# Varying a nanobody against a P22AR C-terminal domain-containing protein

The target is a P22AR C-terminal domain-containing protein from Xenorhabdus bovienii.

Target sequence: MLEGEYIAKEKYSVPKAQQQLSDDELITLCWSWKYLSFCCAYMSDVYPILKAAEHRLAGKFHSMTEDGFRSAREVQSILHRLSADLEPNTFDNSRILRNLRQEFLPLP

Starting nanobody, numbered sequentially along the chain: EVQLVESGGGLVQTGDSLRLSCAASGSIIRIFMGAWFRQAPGKQRELVARVNFDGSTEYADFAKVRFTISRDTAKQTVYLQMSSLRPEDTAVYYCAVDTEDDEYWGQGTQVTVSS

Predicted starting complex, target first:
């Protein structure tokens, strides 16, 4: 058995899907998704003002908002799948996980 | 402190329409997502509809045809337009929103549909 050949095979054949994010890394990405979404929302709020002023950036705000919301939907789908088994942390993370899962805290 | 106030409920007849409104007392900076829930006596609270951060919507099966959730971004108000109301729609309707700051719930508004 050639050790060099075996090692090279293992090195080149490592599946991407076996790399896992830590819980903290997942939560960081979830917050990044929420901030991306709010940035797009605020740009959308500003766009009518720019359009009425015939500002040169109006078209860019419109197109980037559309692209940004599309990206945020795709990221949400990915993070929803990756975090499916992550239990809410009562100190820091329960709200962002509820946002990602489109849930609200049940009334007591 | 921020509180949500539902309005637009009441007593109506079968076939009528109602529009429920959900607005904050004070300033909410931006609604991230909103939803309407309902609870009939003796039943569990159930989702009626939600509007997501990008404006997309989702509906419970019973609401898909007859109800429309919407959001007025200028007023940061969430609406539920209810059409072709039936006695089984009788319930307390609750608004919920998530914002930059926190998640908020309204106190509920009674909708009663008589035959």
């Amino acid at each position: 058995m050639l050790e060099g050949e075996y090692i090279a095979k293992e090195k080149y054949s490592v599946p991407k899907a076996q790399q896992q994010l830590s819980d903290d890394e997942l939560i960081t990405l979830c917050w990044s998704w929420k901030y991306l979404s709010f940035c797009c929302a605020y740009m959308s709020d500003v766009y009518p003002i720019l359009k009425a002023a015939e500002h040169r950036l109006a078209g860019k705000f419109h197109s980037m908002t559309e692209d940004g919301f599309r990206s945020a939907r795709e990221v949400q789908s990915i993070l929803h799948r990756l975090s499916a088994d992550l239990e809410p942390n009562t100190f820091d993370n329960s709200r962002i996980l509820r946002n990602l899962r489109q849930e609200f805290l049940p009334l007591p | 402190e921020v509180q949500l106030v539902e309005s637009g409920g009441g007593l109506v007849q079968t076939g009528d329409s109602l529009r429920l409104s959900c607005a904050a007392s004070g300033s909410i900076i931006r609604i991230f997502m909103g939803a309407w829930f309902r609870q009939a006596p003796g039943k569990q609270r159930e989702l009626v509809a939600r509007v997501n951060f990008d404006g997309s919507t989702e509906y419970a099966d019973f609401a898909k045809v007859r109800f429309t959730i919407s959001r007025d971004t200028a007023k940061q108000t969430v609406y539920l337009q209810m059409s072709s109301l039936r006695p089984e729609d009788t319930a307390v309707y609750y608004c919920a929103v998530d914002t930059e700051d926190d998640e908020y719930w309204g106190q509920g508004t009674q909708v009663t549909v008589s035959s």

All structures and binding outcomes here are computed predictions, and none has been measured.

## Asp101Gly

With Asp101Gly in the binder's CDR3, predicted binding is unchanged. Aspartate hydrogen-bonds to target Arg95 through its backbone, and glycine does the same, which suggests that the side chain is dispensable. The starting design remains the reference, the best so far against which each variant is judged.

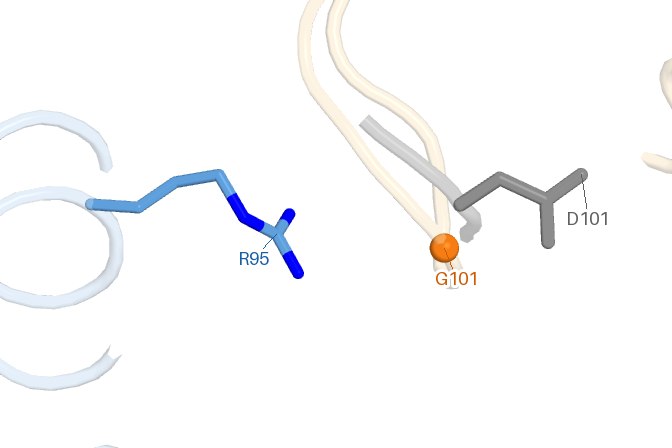
Asp101Gly beside target Arg95, with the old side chain in gray, the new in orange and the target in blue. The close-ups each come from a single predicted structure, whose polar contacts are dashed; only those that persist from model to model count as bonds in the text.

## Phe32Trp/Phe53Glu

The modelled interface deteriorates with Phe32Trp/Phe53Glu. In CDR1, Phe32 lies against target Trp33, Lys34, Ser37, Phe38 and Asn99; the larger tryptophan keeps Phe38 but shifts toward Ala41 and Tyr42. In CDR2, Phe53 covers target Trp33, Ser37, Phe69 and Ala72, whereas glutamate only grazes this patch. A charge probably suits such a largely nonpolar surface poorly, though either replacement could be responsible. Neither is kept.

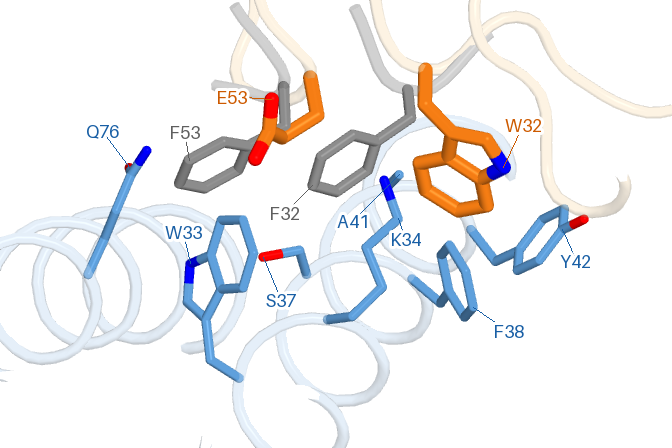
Phe32Trp/Phe53Glu with target Trp33, Lys34, Ser37, Phe38, Ala41 and Tyr42.

## Phe32Leu/Asp54Ile

Phe32Leu/Asp54Ile is predicted to destabilize the complex. Leucine reaches only target Lys34 and Phe38, less than the ring covers. In CDR2, isoleucine still touches target Phe69 and Arg73 but cannot form aspartate's salt bridge to Arg73. Both losses are plausible causes, and the reference stands.

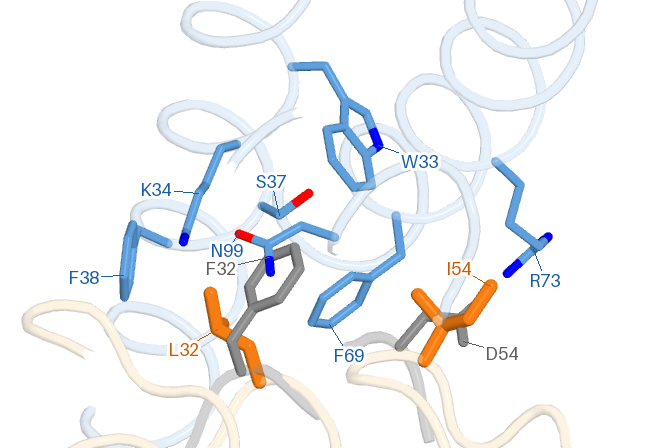
Phe32Leu/Asp54Ile with target Trp33, Lys34, Phe38, Phe69 and Arg73.

## Phe32Tyr/Glu100Arg/Asp101Glu/Asp102Glu

The combination Phe32Tyr/Glu100Arg/Asp101Glu/Asp102Glu is disfavored by the calculation and dropped. Tyrosine keeps most of Phe32's contacts but loses target Asn99. Arg100 gains target Tyr35 while giving up glutamate's hydrogen bond to Tyr42. It also brings positive charge near target Arg95, a possible penalty. The glutamates at binder positions 101 and 102 meet the target much as the aspartates do.

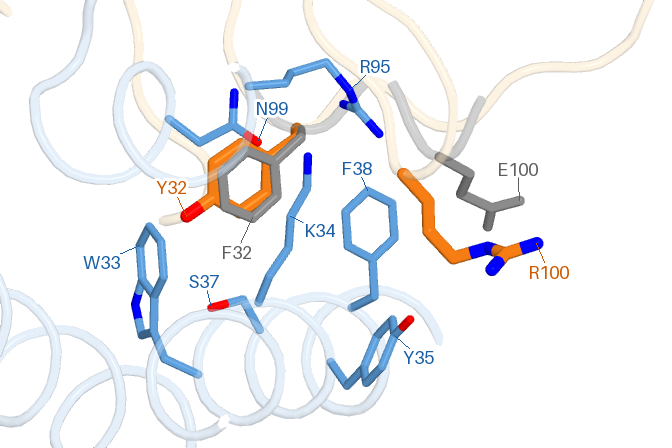
Phe32Tyr and Glu100Arg with target Lys34, Tyr35, Phe38, Arg95 and Asn99.

## Met33Val

Met33Val, in CDR1, improves predicted binding and becomes the reference. Methionine touches target Gln102 and Phe104, while the shorter valine touches only Phe104. Next door, binder Phe32 trades target Trp33 for Ala41, and binder Arg30 leaves target Phe38. The loop may settle differently, but the contacts do not clearly explain the gain.

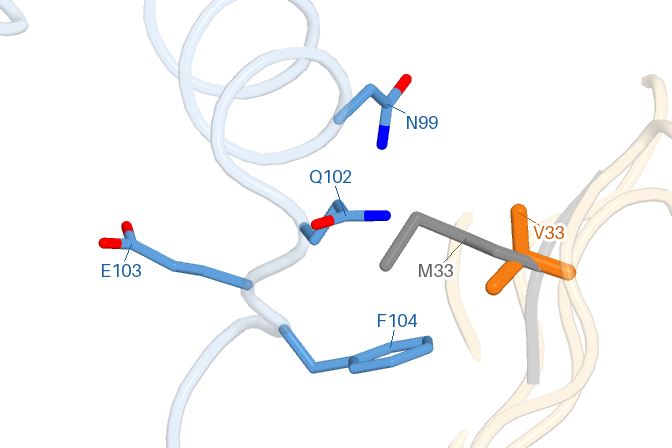
Met33Val beside target Asn99, Gln102, Glu103 and Phe104.

## Ile29Phe

The predicted effect of Ile29Phe is neutral. In the current reference this CDR1 residue has no stable contact with the target, and the larger ring finds none either. Isoleucine stays.

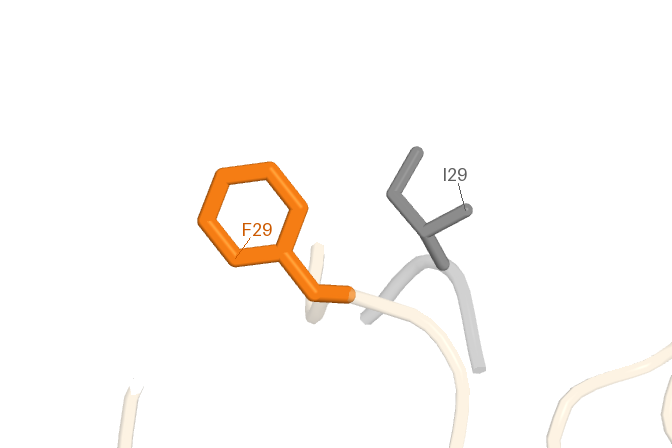
Ile29Phe, with no target residue near enough to be drawn.

## Phe53Ile

Phe53Ile leaves the modelled interface about as good as before. Isoleucine retains target Ser37 and Phe69 and exchanges Ala72 for Ala41. A branched hydrophobic group apparently serves here as well as a phenyl ring, but the reference keeps phenylalanine.

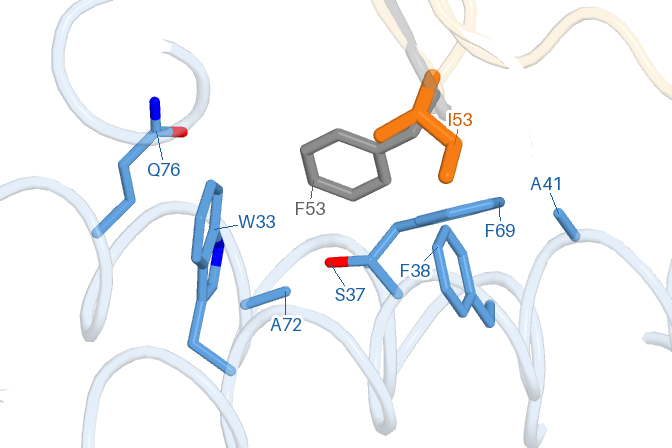
Phe53Ile with target Trp33, Ser37, Ala41, Phe69 and Ala72.

## Arg50Tyr

After Arg50Tyr in CDR2, predicted binding is essentially unchanged. Arginine hydrogen-bonds to target Gln102; tyrosine rests against both Gln102 and Phe104 without that bond, and binder Asn52 also loses its bond to Gln102. Added nonpolar contact may offset the polar losses. The variant is not adopted.

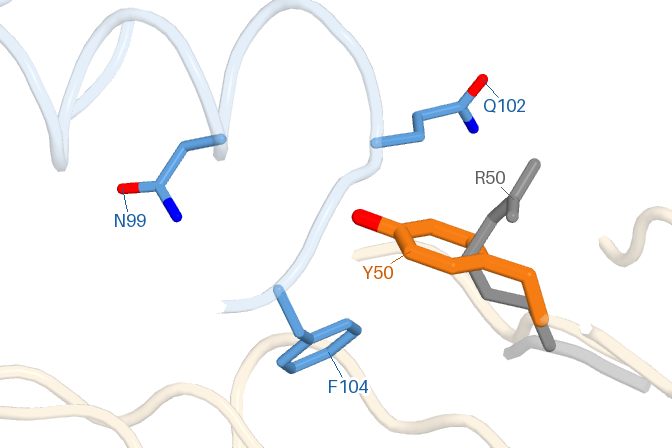
Arg50Tyr beside target Asn99, Gln102 and Phe104.

## Arg30Gln/Ala96Leu

Arg30Gln/Ala96Leu greatly reduces predicted binding. Neutral glutamine stays near target Ala41 and Tyr42 but lacks the salt bridge that Arg30 makes from CDR1 to target Asp45. In CDR3, leucine touches target Phe104 as alanine does, while binder Glu103 loses its hydrogen bond to the target's Leu105 backbone. Lost charge pairing, crowding around Phe104, or both could account for the result. The pair is discarded.

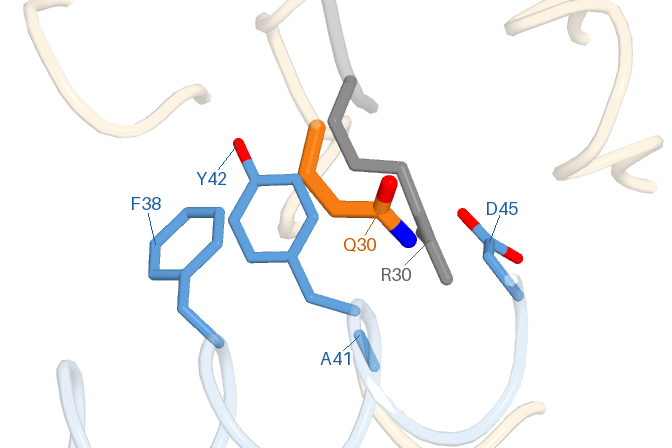
Arg30Gln with target Phe38, Ala41, Tyr42 and Asp45.

## Arg50Tyr/Phe53Tyr

Arg50Tyr/Phe53Tyr is predicted to stabilize the complex, and both replacements enter the reference. Tyr50 again meets target Gln102 and Phe104. Tyr53 keeps phenylalanine's contacts, extends to target Trp33 and Arg73, and hydrogen-bonds to Trp33, Gln76 and the Ala72 backbone. Since Arg50Tyr alone is neutral, the new hydroxyl at position 53 is the likely source of the gain, at least alongside Tyr50.

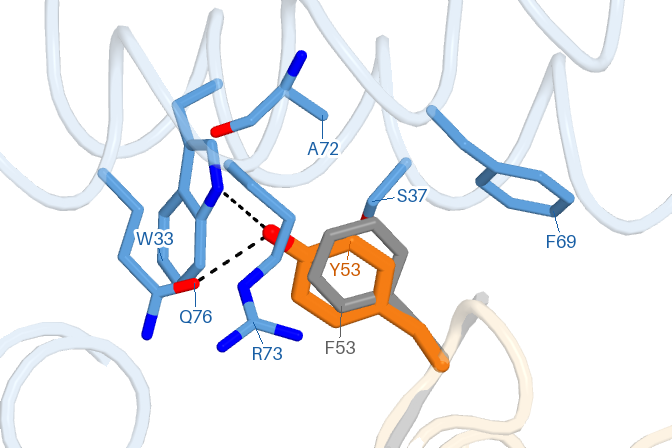
Phe53Tyr with target Trp33, Ser37, Phe69, Ala72, Arg73 and Gln76.

## Tyr50Ser/Glu58Ser/Val97Leu/Glu100Tyr

With Tyr50Ser/Glu58Ser/Val97Leu/Glu100Tyr, the modelled interface deteriorates sharply. In CDR2, the small Ser50 leaves target Phe104 and scarcely reaches Gln102, while Ser58 loses glutamate's hydrogen bond to Gln102. In CDR3, Leu97 is as marginal a contact as valine, and Tyr100 keeps target Phe38 while adding Tyr35 and a backbone bond to Arg95. No single cause can be isolated, and the reference holds.

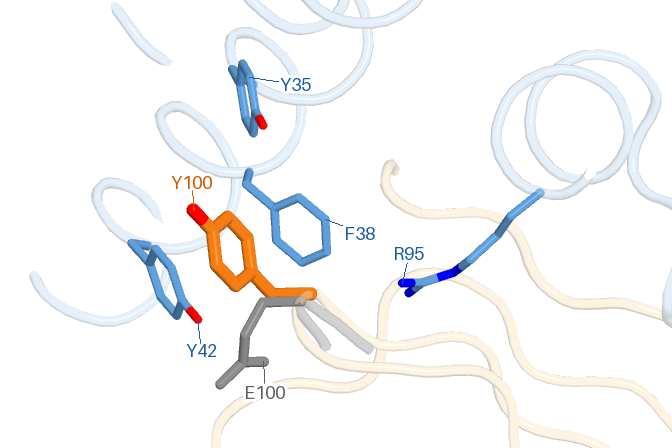
Glu100Tyr with target Tyr35, Phe38, Tyr42 and Arg95.

## Asp54Glu/Asp98Glu

The predicted effect of Asp54Glu/Asp98Glu is negative, so both aspartates stay. The salt bridges survive, from position 54 to target Arg73 and from position 98, in CDR3, to target Lys34 and Arg95; Glu98 even adds a hydrogen bond to Asn99. However, binder Tyr53 loses target Phe69 and its bonds to Trp33 and Ala72. Longer acids may preserve charge pairing at the cost of the neighboring fit.

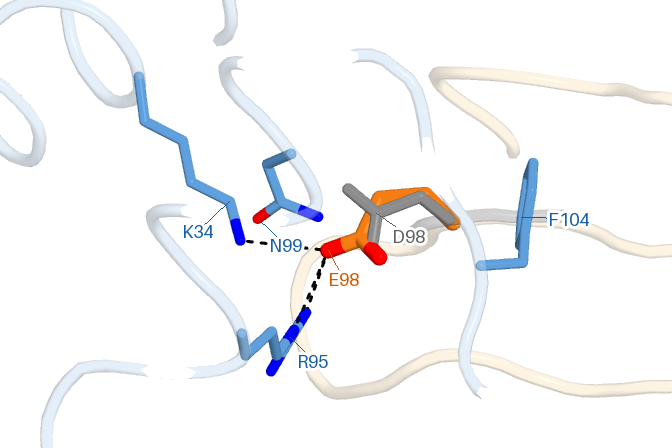
Asp98Glu with target Lys34, Arg95, Asn99 and Phe104.

## Phe32Ala/Asp54Arg

Phe32Ala/Asp54Arg is strongly disfavored by the calculation and is dropped. The binder can no longer be placed reliably, so new contacts cannot be read. Alanine removes a ring that, in this reference, lies against target Phe38, Ala41 and Tyr42. Arginine puts a positive charge where aspartate pairs with target Arg73, so repulsion may compound the lost packing.

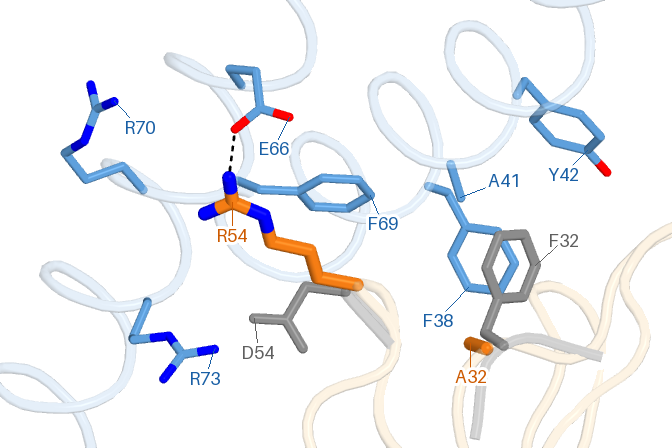
Phe32Ala/Asp54Arg with target Phe38, Ala41, Tyr42, Phe69 and Arg73.

## Asp102Trp/Glu103Phe

Predicted binding falls steeply with Asp102Trp/Glu103Phe, and the model offers no trustworthy arrangement of the complex. In the reference, which is retained, Asp102 merely brushes target Arg95, but Glu103 forms a salt bridge with target Arg98 and a hydrogen bond to the Leu105 backbone. Phenylalanine's ring can supply neither, making it the likelier cause, although tryptophan's bulk may contribute.

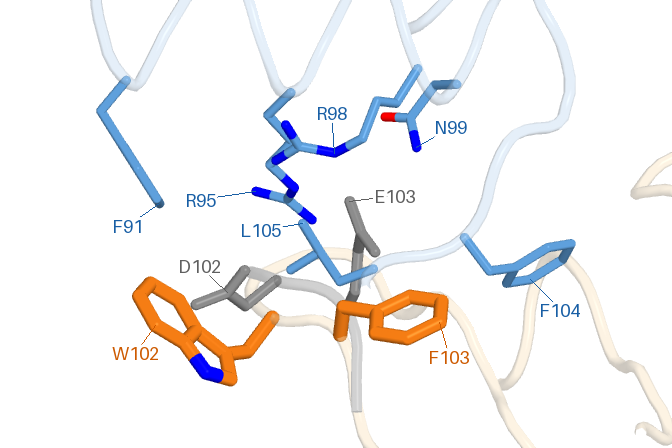
Asp102Trp/Glu103Phe with target Arg95, Arg98, Phe104 and Leu105.

## Val33Met/Gly34Ala/Tyr53Ile/Glu58Ala

The modelled interface improves with Val33Met/Gly34Ala/Tyr53Ile/Glu58Ala, which becomes the reference. The restored methionine meets target Gln102 and Phe104, where valine had come to make only slight contact, and Ala34 adds a light touch on Phe104. Ile53 gives up tyrosine's hydrogen bonds and sits against target Ser37, Phe38 and Ala41. Ala58 loses the bond to target Gln102, while binder Phe32 moves back toward target Trp33 and Lys34.

Better nonpolar fit may outweigh the lost bonds, but the credit belongs to the set. Two earlier gains are reversed here, suggesting that a residue's value depends on its neighbors.

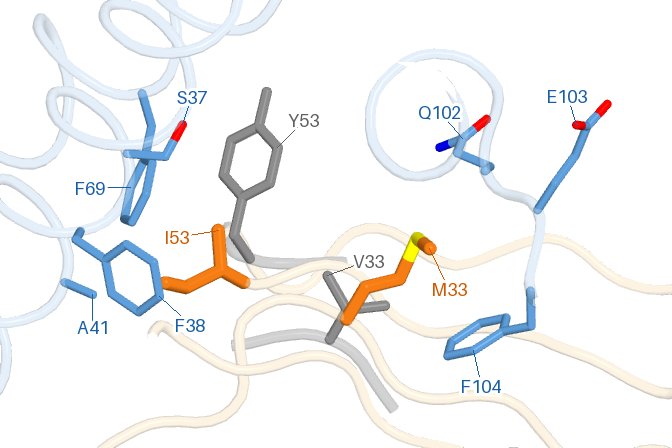
Val33Met and Tyr53Ile with target Ser37, Phe38, Ala41, Gln102 and Phe104.

## Tyr50Asn/Asp98Gln

Tyr50Asn/Asp98Gln makes no clear difference to predicted binding and is not carried forward. Asparagine loses the hydrogen bond that Tyr50 now makes to target Gln102. Glutamine forfeits the salt bridges to target Lys34 and Arg95, but keeps the bond to Asn99, touches Phe104 and bonds to the target's Glu103 backbone. These new contacts may compensate.

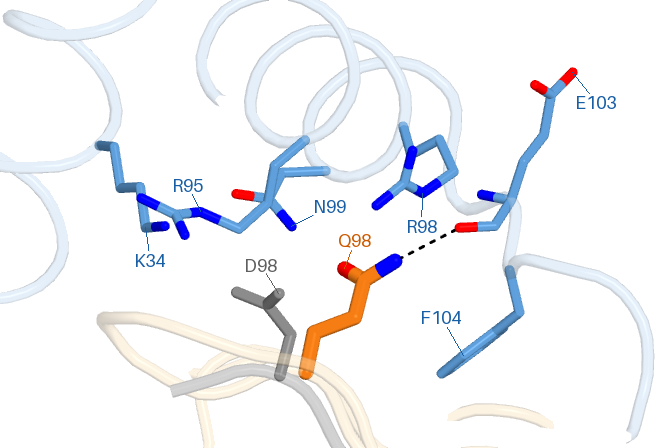
Asp98Gln with target Lys34, Arg95, Asn99, Glu103 and Phe104.

## Arg30His/Asp54Glu

Arg30His/Asp54Glu reduces predicted binding, leaving the reference in place. Histidine keeps target Phe38 and Tyr42 but offers Asp45 a hydrogen bond instead of a salt bridge. Glu54 still pairs with target Arg73, yet binder Tyr50 and Asn52 lose their bonds to target Gln102. Weaker charge pairing or a disturbed CDR2 could be the cause.

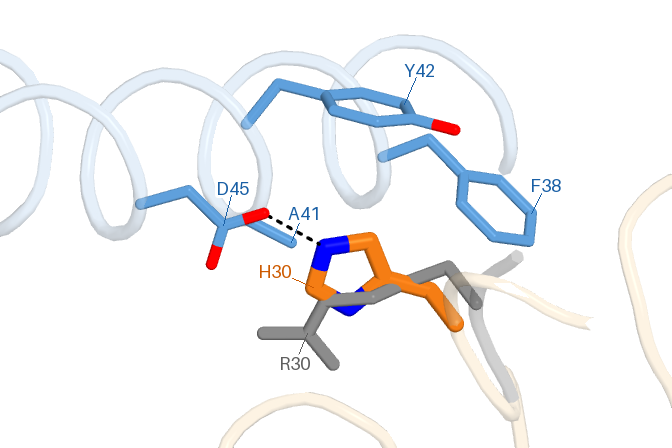
Arg30His with target Phe38, Ala41, Tyr42 and Asp45.

## Ile53Tyr/Glu103Asn

Ile53Tyr/Glu103Asn is predicted to destabilize the complex severely. This time tyrosine touches target Trp33 and Ser37 without its earlier hydrogen bonds. Asparagine bonds to target Asn99 but loses glutamate's links to Arg98 and the Leu105 backbone. Because Tyr53 is favored in an earlier setting, suspicion falls on the loss of Glu103, though this variant does not isolate it. Neither replacement is kept.

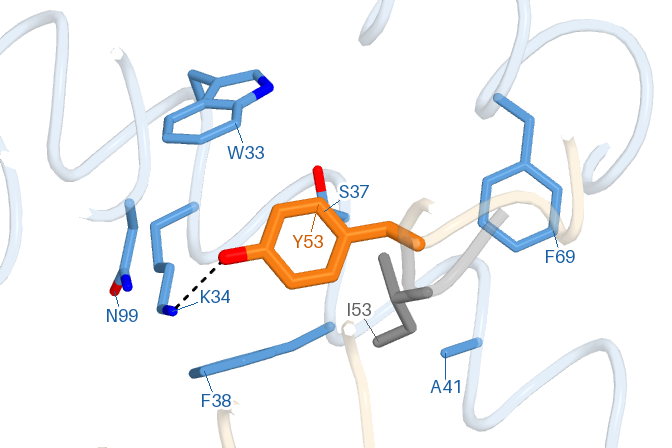
Ile53Tyr with target Trp33, Ser37, Phe38, Ala41 and Phe69.

## The resulting design

The best design is the Val33Met/Gly34Ala/Tyr53Ile/Glu58Ala variant, which differs from the start by Gly34Ala/Arg50Tyr/Phe53Ile/Glu58Ala. Its predicted binding is greatly improved over the start, and its interface is modelled with confidence.

Final sequence: EVQLVESGGGLVQTGDSLRLSCAASGSIIRIFMAAWFRQAPGKQRELVAYVNIDGSTAYADFAKVRFTISRDTAKQTVYLQMSSLRPEDTAVYYCAVDTEDDEYWGQGTQVTVSS

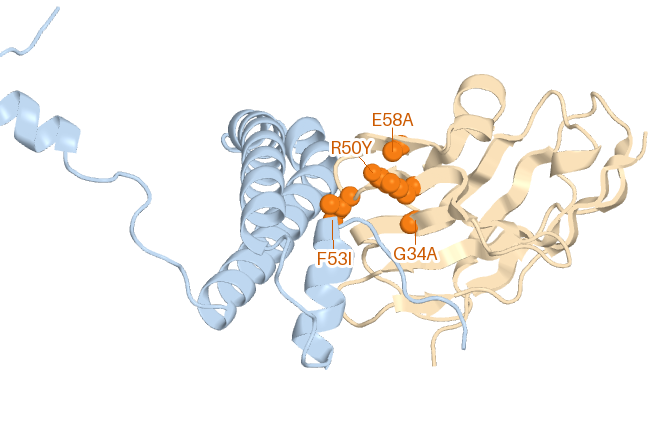
The final complex, with the target pale blue, the binder pale orange and side chains that differ from the start as orange spheres.

## What this target wants from a binder

The predictions favor nonpolar cover for two regions. Binder Phe32 and isoleucine or tyrosine at position 53, depending on the neighbors, meet the target helix running from Trp33 to Ala41. Binder Met33, Ala35, Phe37, Ala96 and Trp105 gather around target Phe104, with Tyr50 beside target Gln102.

They also favor complementary charges: binder Arg30 for target Asp45, binder Asp54 for target Arg73, and binder Glu103 for target Arg98. Binder Asp98 pairs with target Lys34 and Arg95, although glutamine is tolerated there alongside Asn50. Positions 29 and 101 each accept a very different side chain.

The calculation disfavors variants that replace Phe32, Arg30, Asp54 or Glu103, put an acid at position 53, or enlarge Ala96 or Glu100. Each of these changes is tested only in combination, so the individual warnings remain inferences.